# Substitutions in a minibinder against an Actinoplanes anti-sigma factor antagonist

The target is an anti-sigma factor antagonist from Actinoplanes.

Target sequence: MRIDTHLVNDGVIRLAVSGELDLGTADLLTDAVGEVLTTARPAEVIIDLAGLSLCDSTGVDALLRARADAAAQAVQLTVINPRGIVRRVLDLTGTLDRLTGVPALL

Starting binder sequence: SKKERKELEKEIKEYLALTFKIIQIYFKAYMKNKKKGSKEGKELLKKLLKLLKRDIKNNKLLIKKYKDYGLNIEEIKKAIKKYEKVLNKQ

All structures and binding effects described here, however plausible, are computed predictions and have not been measured.

## 1. Y26V+K47H+L51N

In the starting binder, the first baseline, Tyr26 (helix 1) hydrogen-bonds to the backbone of target Cys55 and rests against Ile85 and Val89. On helix 2, Lys47 contacts target Ser53 and Leu54, bonding to the Ser53 backbone, while Leu51 meets Leu54 and Asp56. The mutant is dropped, with far weaker predicted binding. No reliable complex emerges. Lost hydrogen bonding and nonpolar surface may both contribute.

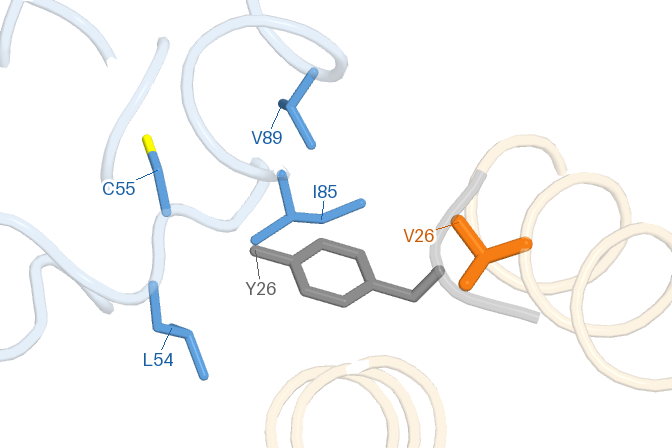
Y26V laid onto the earlier design's pose near target Leu54, Cys55, Ile85 and Val89, with the old side chain gray, the new one orange and target residues blue. Throughout, dashed lines are the polar contacts of just the one model drawn; the text counts only contacts that most of the models share.

## 2. N58R

Binder Asn58, on helix 2, only grazes target Leu23. The predicted verdict is an improved binder, and N58R enters the baseline. Arginine lightly touches target Leu23, Ser57 and Thr58. Its longer reach may help, although such faint contacts do not fully explain the gain.

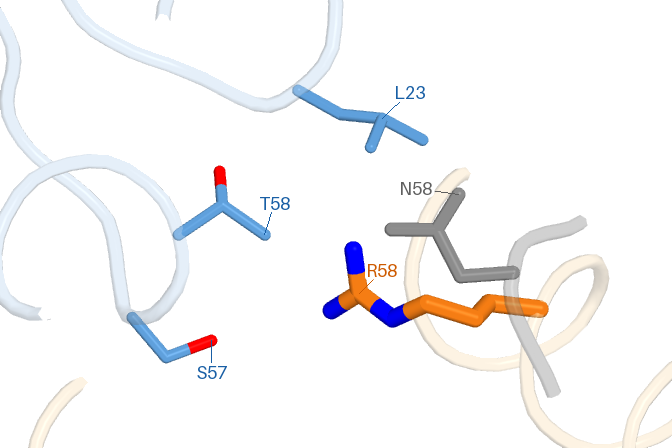
N58R with target Leu23, Ser57 and Thr58.

## 3. Y26W

This substitution alone replaces the binder tyrosine that links target Cys55, Ile85 and Val89. It is predicted to weaken binding greatly and is discarded. The mutant cannot be placed reliably on the target. Tryptophan is bulkier and lacks the hydroxyl, suggesting that aromatic character alone is insufficient here.

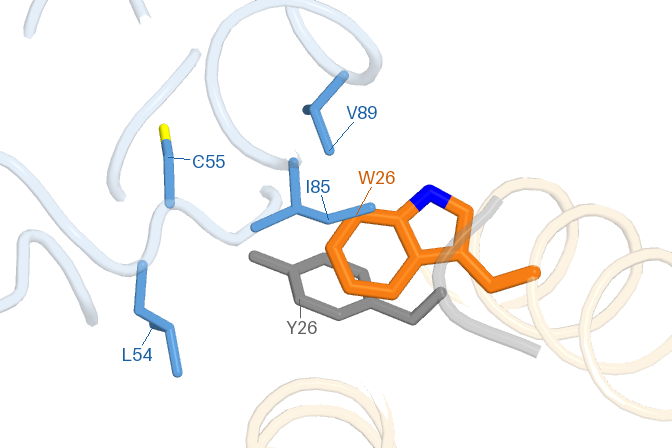
Y26W laid onto the earlier design's pose near target Leu54, Cys55, Ile85 and Val89.

## 4. L18I

Binder Leu18, on helix 1, sits against target Ser57, Val60 and Thr93. When introduced, L18I severely impairs modelled binding and is not kept. No dependable binding geometry results. Isoleucine is equally nonpolar but branches closer to the backbone, which may suit both the helix and this surface less well.

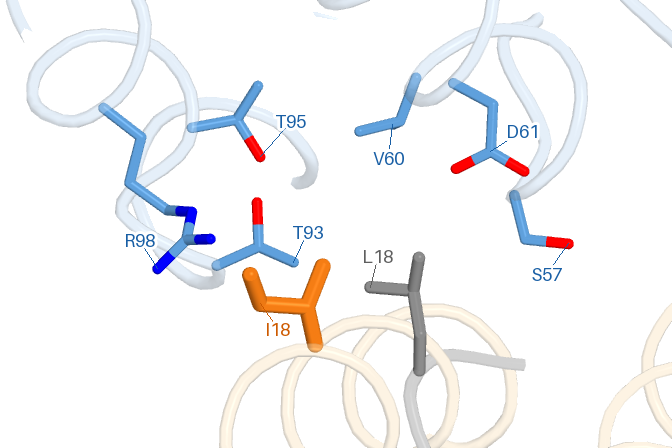
L18I with nearby target residues, including Ser57, Val60 and Thr93.

## 5. K32E

Binder Lys32, on helix 1, has no stable contact with the target. The mutant is predicted to bind better and becomes the baseline. Glu32 forms a salt bridge with target Arg88, the likely source of the gain. Binder Lys28 now also lies near that arginine, an unfavorable pairing that is apparently outweighed.

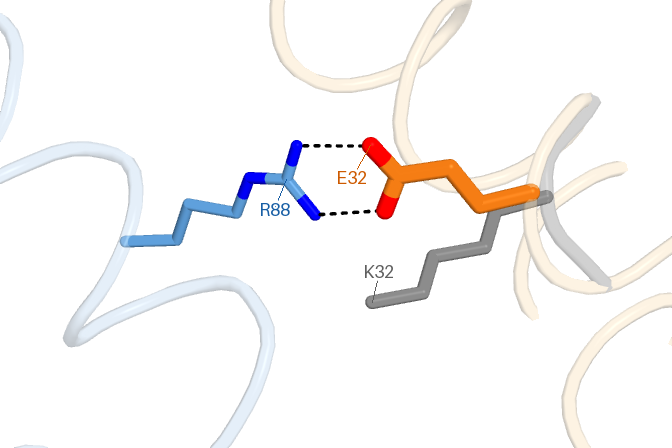
K32E with target Arg88.

## 6. A29Y+L51Q+R54K

Binder Ala29 (helix 1) brushes target Ile85 and Arg88, Leu51 contacts Leu54 and Asp56, and Arg54 (helix 2) forms a salt bridge with Asp22. The computed verdict is a greatly impaired binder, so the baseline stands.

Tyr29 lies against target Ile85, while Gln51 and Lys54 make no lasting contact. Binder Leu44 shifts from target Ile85 to Leu54, and Lys47 releases Ser53. The bulky tyrosine or polar glutamine may unseat helix 2, but their effects cannot be separated.

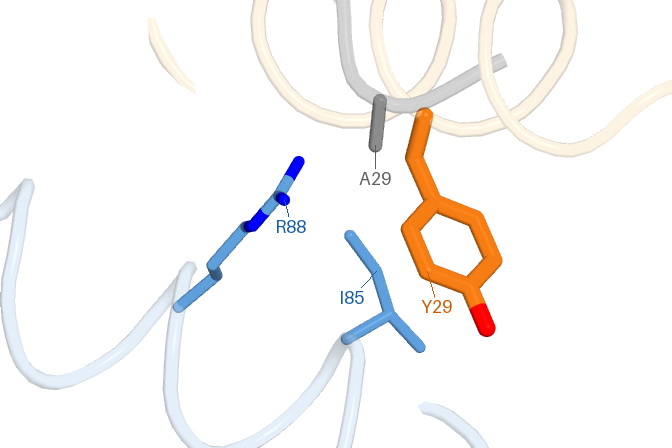
A29Y with target Ile85 and Arg88.

## 7. A29D

Here only the binder alanine bordering target Ile85 and Arg88 changes. Binding is predicted to weaken sharply, and the mutant is rejected. Asp29 contacts both residues and pairs with Arg88, but binder Glu32 loses its own bridge, and Arg58 loses contact with target Leu23. One salt bridge thus replaces another, probably at the cost of crowding a charge against nonpolar Ile85.

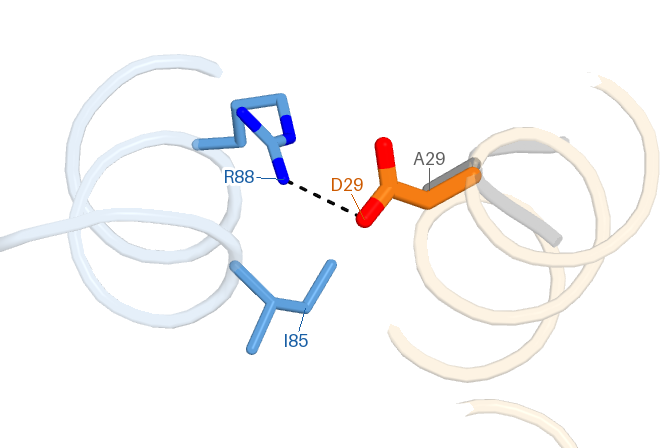
A29D with target Ile85 and Arg88.

## 8. Y26F+L44I+K50H

Binder Tyr26 bonds to the backbone of target Cys55. On helix 2, Leu44 touches target Ile85 and Lys50 forms a salt bridge with Glu20. Together, the substitutions severely impair predicted binding and are set aside. The complex is too uncertain to interpret. Phenylalanine lacks the hydroxyl, isoleucine changes the packing shape and mostly neutral histidine pairs poorly with glutamate, so any could contribute.

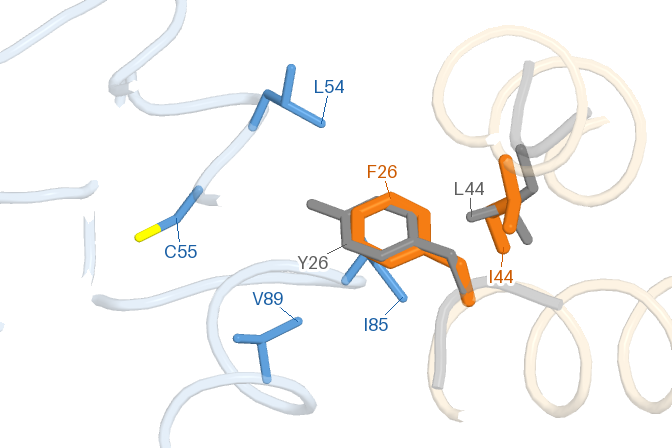
Y26F+L44I with target Leu54, Cys55, Ile85 and Val89.

## 9. K82E

Binder Lys82, on helix 3, makes no persistent target contact. The mutant shows no appreciable gain or loss in predicted binding, and the baseline is retained. Glu82 also stays clear of the target, which probably explains why reversing this charge matters little.

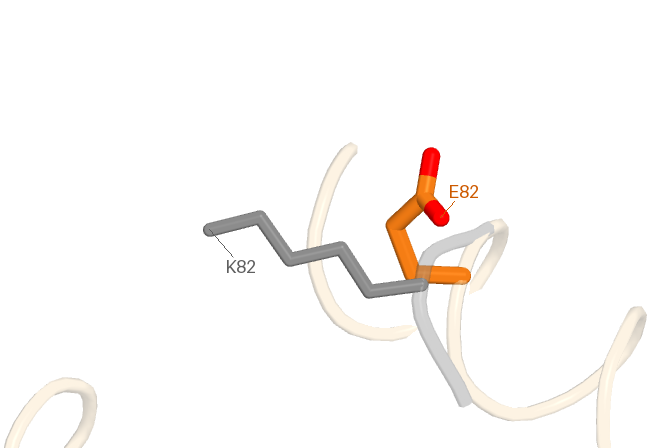
K82E, with no target residue close enough to be drawn.

## 10. I25M+K28A+K47R

Binder Ile25 (helix 1) nestles against target Arg88, Val89 and Leu92, Lys28 lies near the like-charged Arg88, and Lys47 bonds to the Ser53 backbone. The predicted verdict is a much poorer binder, which is not adopted. No credible complex is obtained. Any relief of repulsion by Ala28 may be outweighed by a poorer fit of flexible Met25 or larger Arg47.

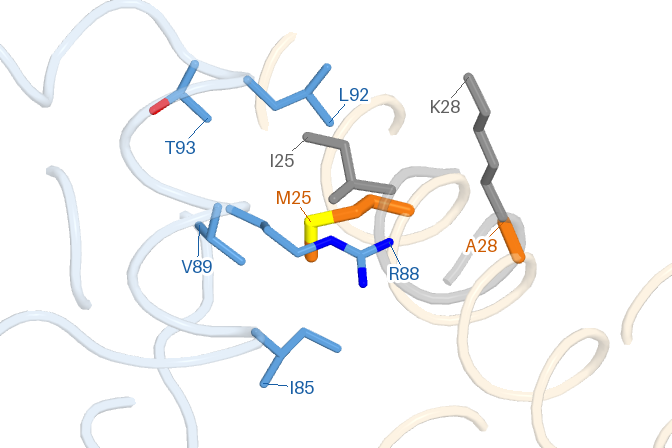
I25M+K28A with target Ile85, Arg88, Val89, Leu92 and Thr93.

## 11. I22V

Binder Ile22, on helix 1, contacts target Asp56, Ser57, Val89 and Thr93. I22V is predicted to leave binding about the same and is not carried forward. The shorter valine loses Thr93 but keeps the others, suggesting that this contact is dispensable while a branched, nonpolar side chain remains.

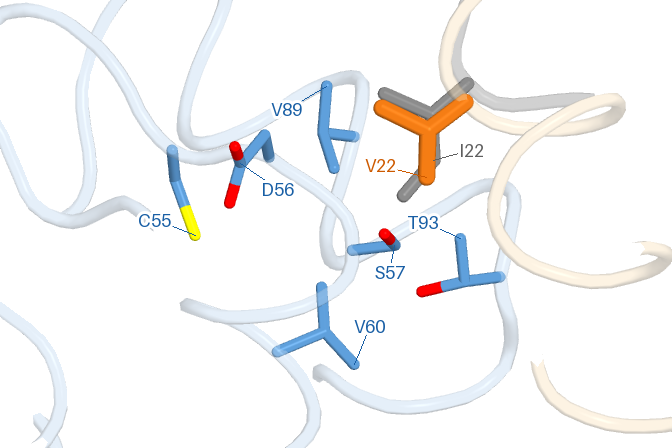
I22V with nearby target residues, including Asp56, Ser57, Val89 and Thr93.

## 12. L51V+R54K+D68K

All of these positions lie on binder helix 2. Leu51 touches target Leu54 and Asp56, Arg54 pairs with Asp22, and Asp68 has no regular contact. In combination, the substitutions improve predicted binding, and all join the baseline.

Val51 and Lys54 preserve their predecessors' contacts, while Lys68 remains off the interface. Binder Lys50 gains contact with target Leu54, as does Lys57 with Leu23, and binder Asp55 no longer sits close to the like-charged target Asp56. Helix 2 may be better seated, although no single substitution can be credited.

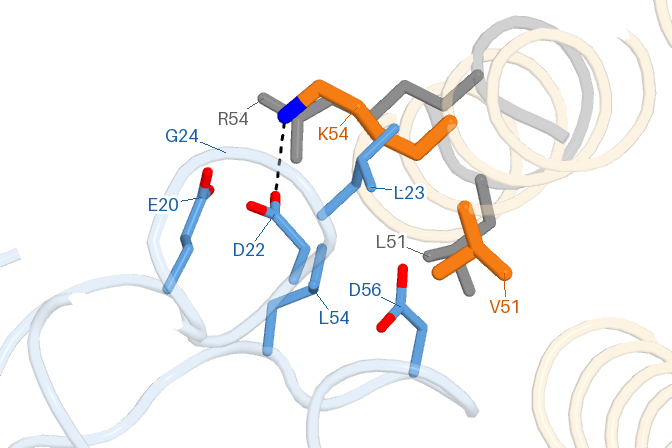
L51V+R54K with nearby target residues, including Asp22, Leu54 and Asp56.

## 13. S38G

Ser38 lies in a binder loop without sustained target contact. The mutant is dropped, with much weaker predicted binding. Gly38 makes no contact either, yet helix 1 shifts. Binder Thr19 trades its hydrogen bond to target Ser57 for simple packing, Leu18 leaves Ser57, and Ile22 moves from Thr93 to Val60. Binder Asp55 again approaches target Asp56. Glycine may loosen the loop that positions the helices, but the link is indirect.

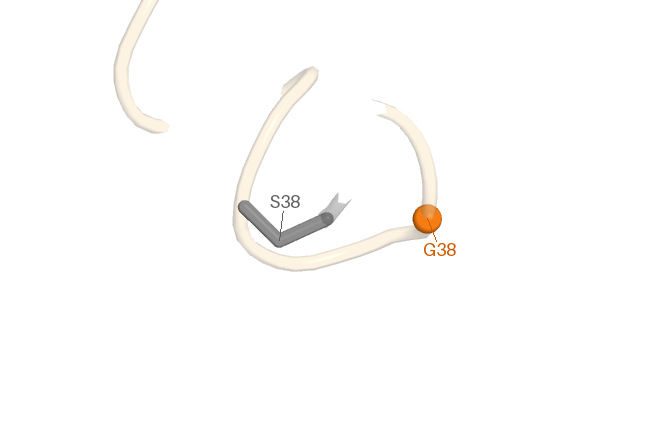
S38G, with the old binder laid onto the new pose and no target residue close enough to be drawn.

## 14. Y15K+I22V+L48Y

In the baseline, Tyr15 (helix 1) rests on target Ser57, Ile22 spans Asp56, Ser57, Val89 and Thr93, and Leu48 (helix 2) makes no consistent contact. The computed verdict is an impaired binder, and the baseline is unchanged.

Lys15 skims target Asp61, Val22 keeps only Asp56 and Ser57, and Tyr48 reaches Leu54 and Ile85. Binder Tyr26 also gains Leu54, but hydrogen bonds from Thr19 to target Ser57 and from Lys21 to the Leu92 backbone give way to packing. Because I22V alone was tolerated, the other substitutions or their combination probably disturb helix 1.

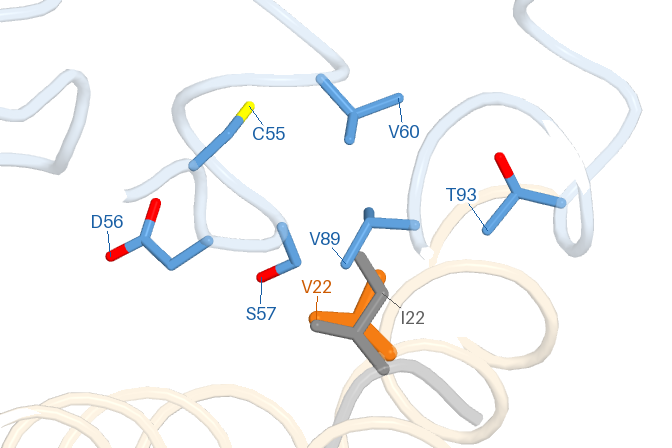
I22V with nearby target residues, including Asp56, Ser57, Val89 and Thr93.

## 15. I22N+A29V+K47R

Binder Ile22 lies between target Ser57 and Val89, Ala29 borders Ile85 and Arg88, and Lys47 engages Ser53 and Leu54. The substitutions are predicted to weaken binding greatly and are discarded. No trustworthy complex is found. Asparagine brings polarity to a partly nonpolar site, and valine enlarges a position that may need to stay small. K47R also appeared in mutant 10, but its own effect remains unknown.

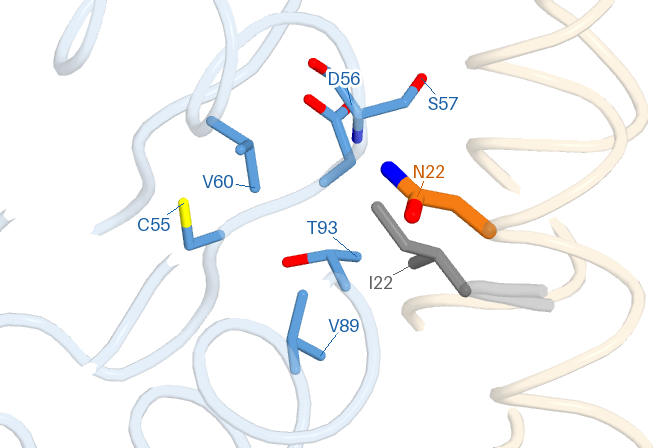
I22N with nearby target residues, including Asp56, Ser57, Val89 and Thr93.

## 16. I22V

This substitution returns alone on the updated baseline, where Ile22 still touches target Asp56, Ser57, Val89 and Thr93. It has essentially no effect on predicted binding, so isoleucine stays. Valine again gives up only Thr93, and binder Tyr26 adds packing against target Cys55. The position appears to tolerate a slightly smaller nonpolar residue.

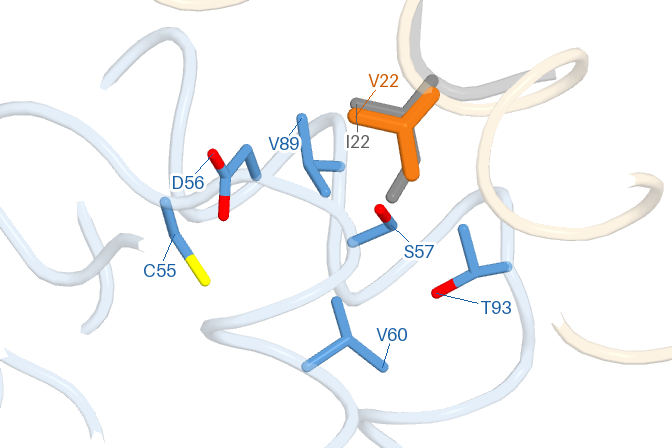
I22V with nearby target residues, including Cys55, Ser57, Val89 and Thr93.

## 17. Y15K

Binder Tyr15, which rests on target Ser57, now changes alone. Predicted binding shows neither a clear gain nor a loss, and the baseline is kept. Lys15 forms a salt bridge with target Asp61, and binder Arg58 hydrogen-bonds to Ser57, perhaps offsetting the lost ring contact. This points to L48Y, or the combination of substitutions, as the liability in mutant 14.

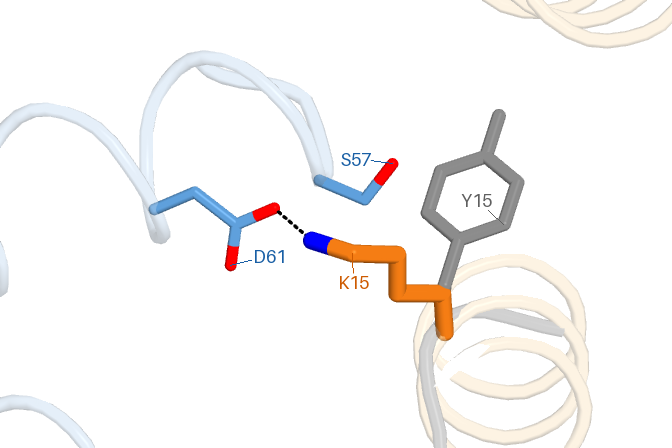
Y15K with target Ser57 and Asp61.

## Final design and target preferences

The best design is mutant 12, carrying K32E+L51V+R54K+N58R+D68K. It is predicted to bind far better than the starting binder, with a confidently modelled interface.

Final binder sequence: SKKERKELEKEIKEYLALTFKIIQIYFKAYMENKKKGSKEGKELLKKLLKVLKKDIKRNKLLIKKYKKYGLNIEEIKKAIKKYEKVLNKQ

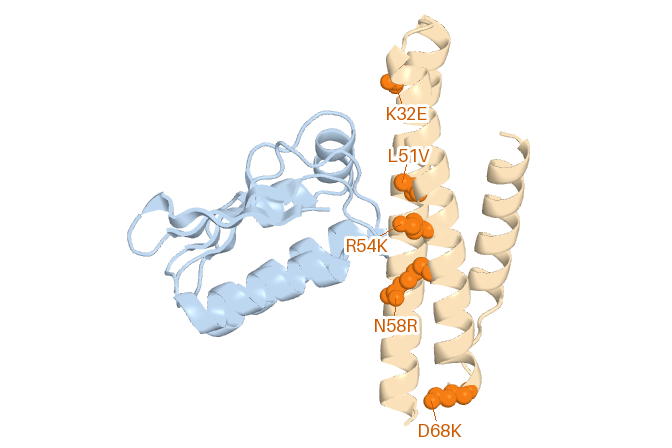
The whole final complex, with the target pale blue, the binder pale orange and side chains that differ from the start as orange spheres.

The predictions favor a closely fitted nonpolar face on binder helix 1, covering target Val60, Ile85, Val89, Leu92 and Thr93. It uses leucine at 18, isoleucine or valine at 22, isoleucine at 25 and tyrosine at 26, which also bonds to the target Cys55 backbone. Binder Thr19 and Lys21 add hydrogen bonds to target Ser57 and the Leu92 backbone. Glutamate is favored at 32, opposite target Arg88, while position 15 accepts tyrosine or lysine.

Helix 2 serves mainly the target's loops. Favored designs keep Leu44 against target Ile85, Lys47 at the Ser53 backbone and leucine or valine at 51 against Leu54. Positive side chains at 50 and 54 pair with target Glu20 and Asp22, and arginine at 58 reaches Leu23.

The predictions disfavor isoleucine at 18, tryptophan at 26, aspartate at 29 and glycine at 38. Other replacements at 25, 26, 29, 44, 47, 48 and 50, and polar residues at 22 or 51, fared poorly only in combinations, so the evidence against each is weaker. A new salt bridge or extra packing is not necessarily favored when it displaces existing contacts.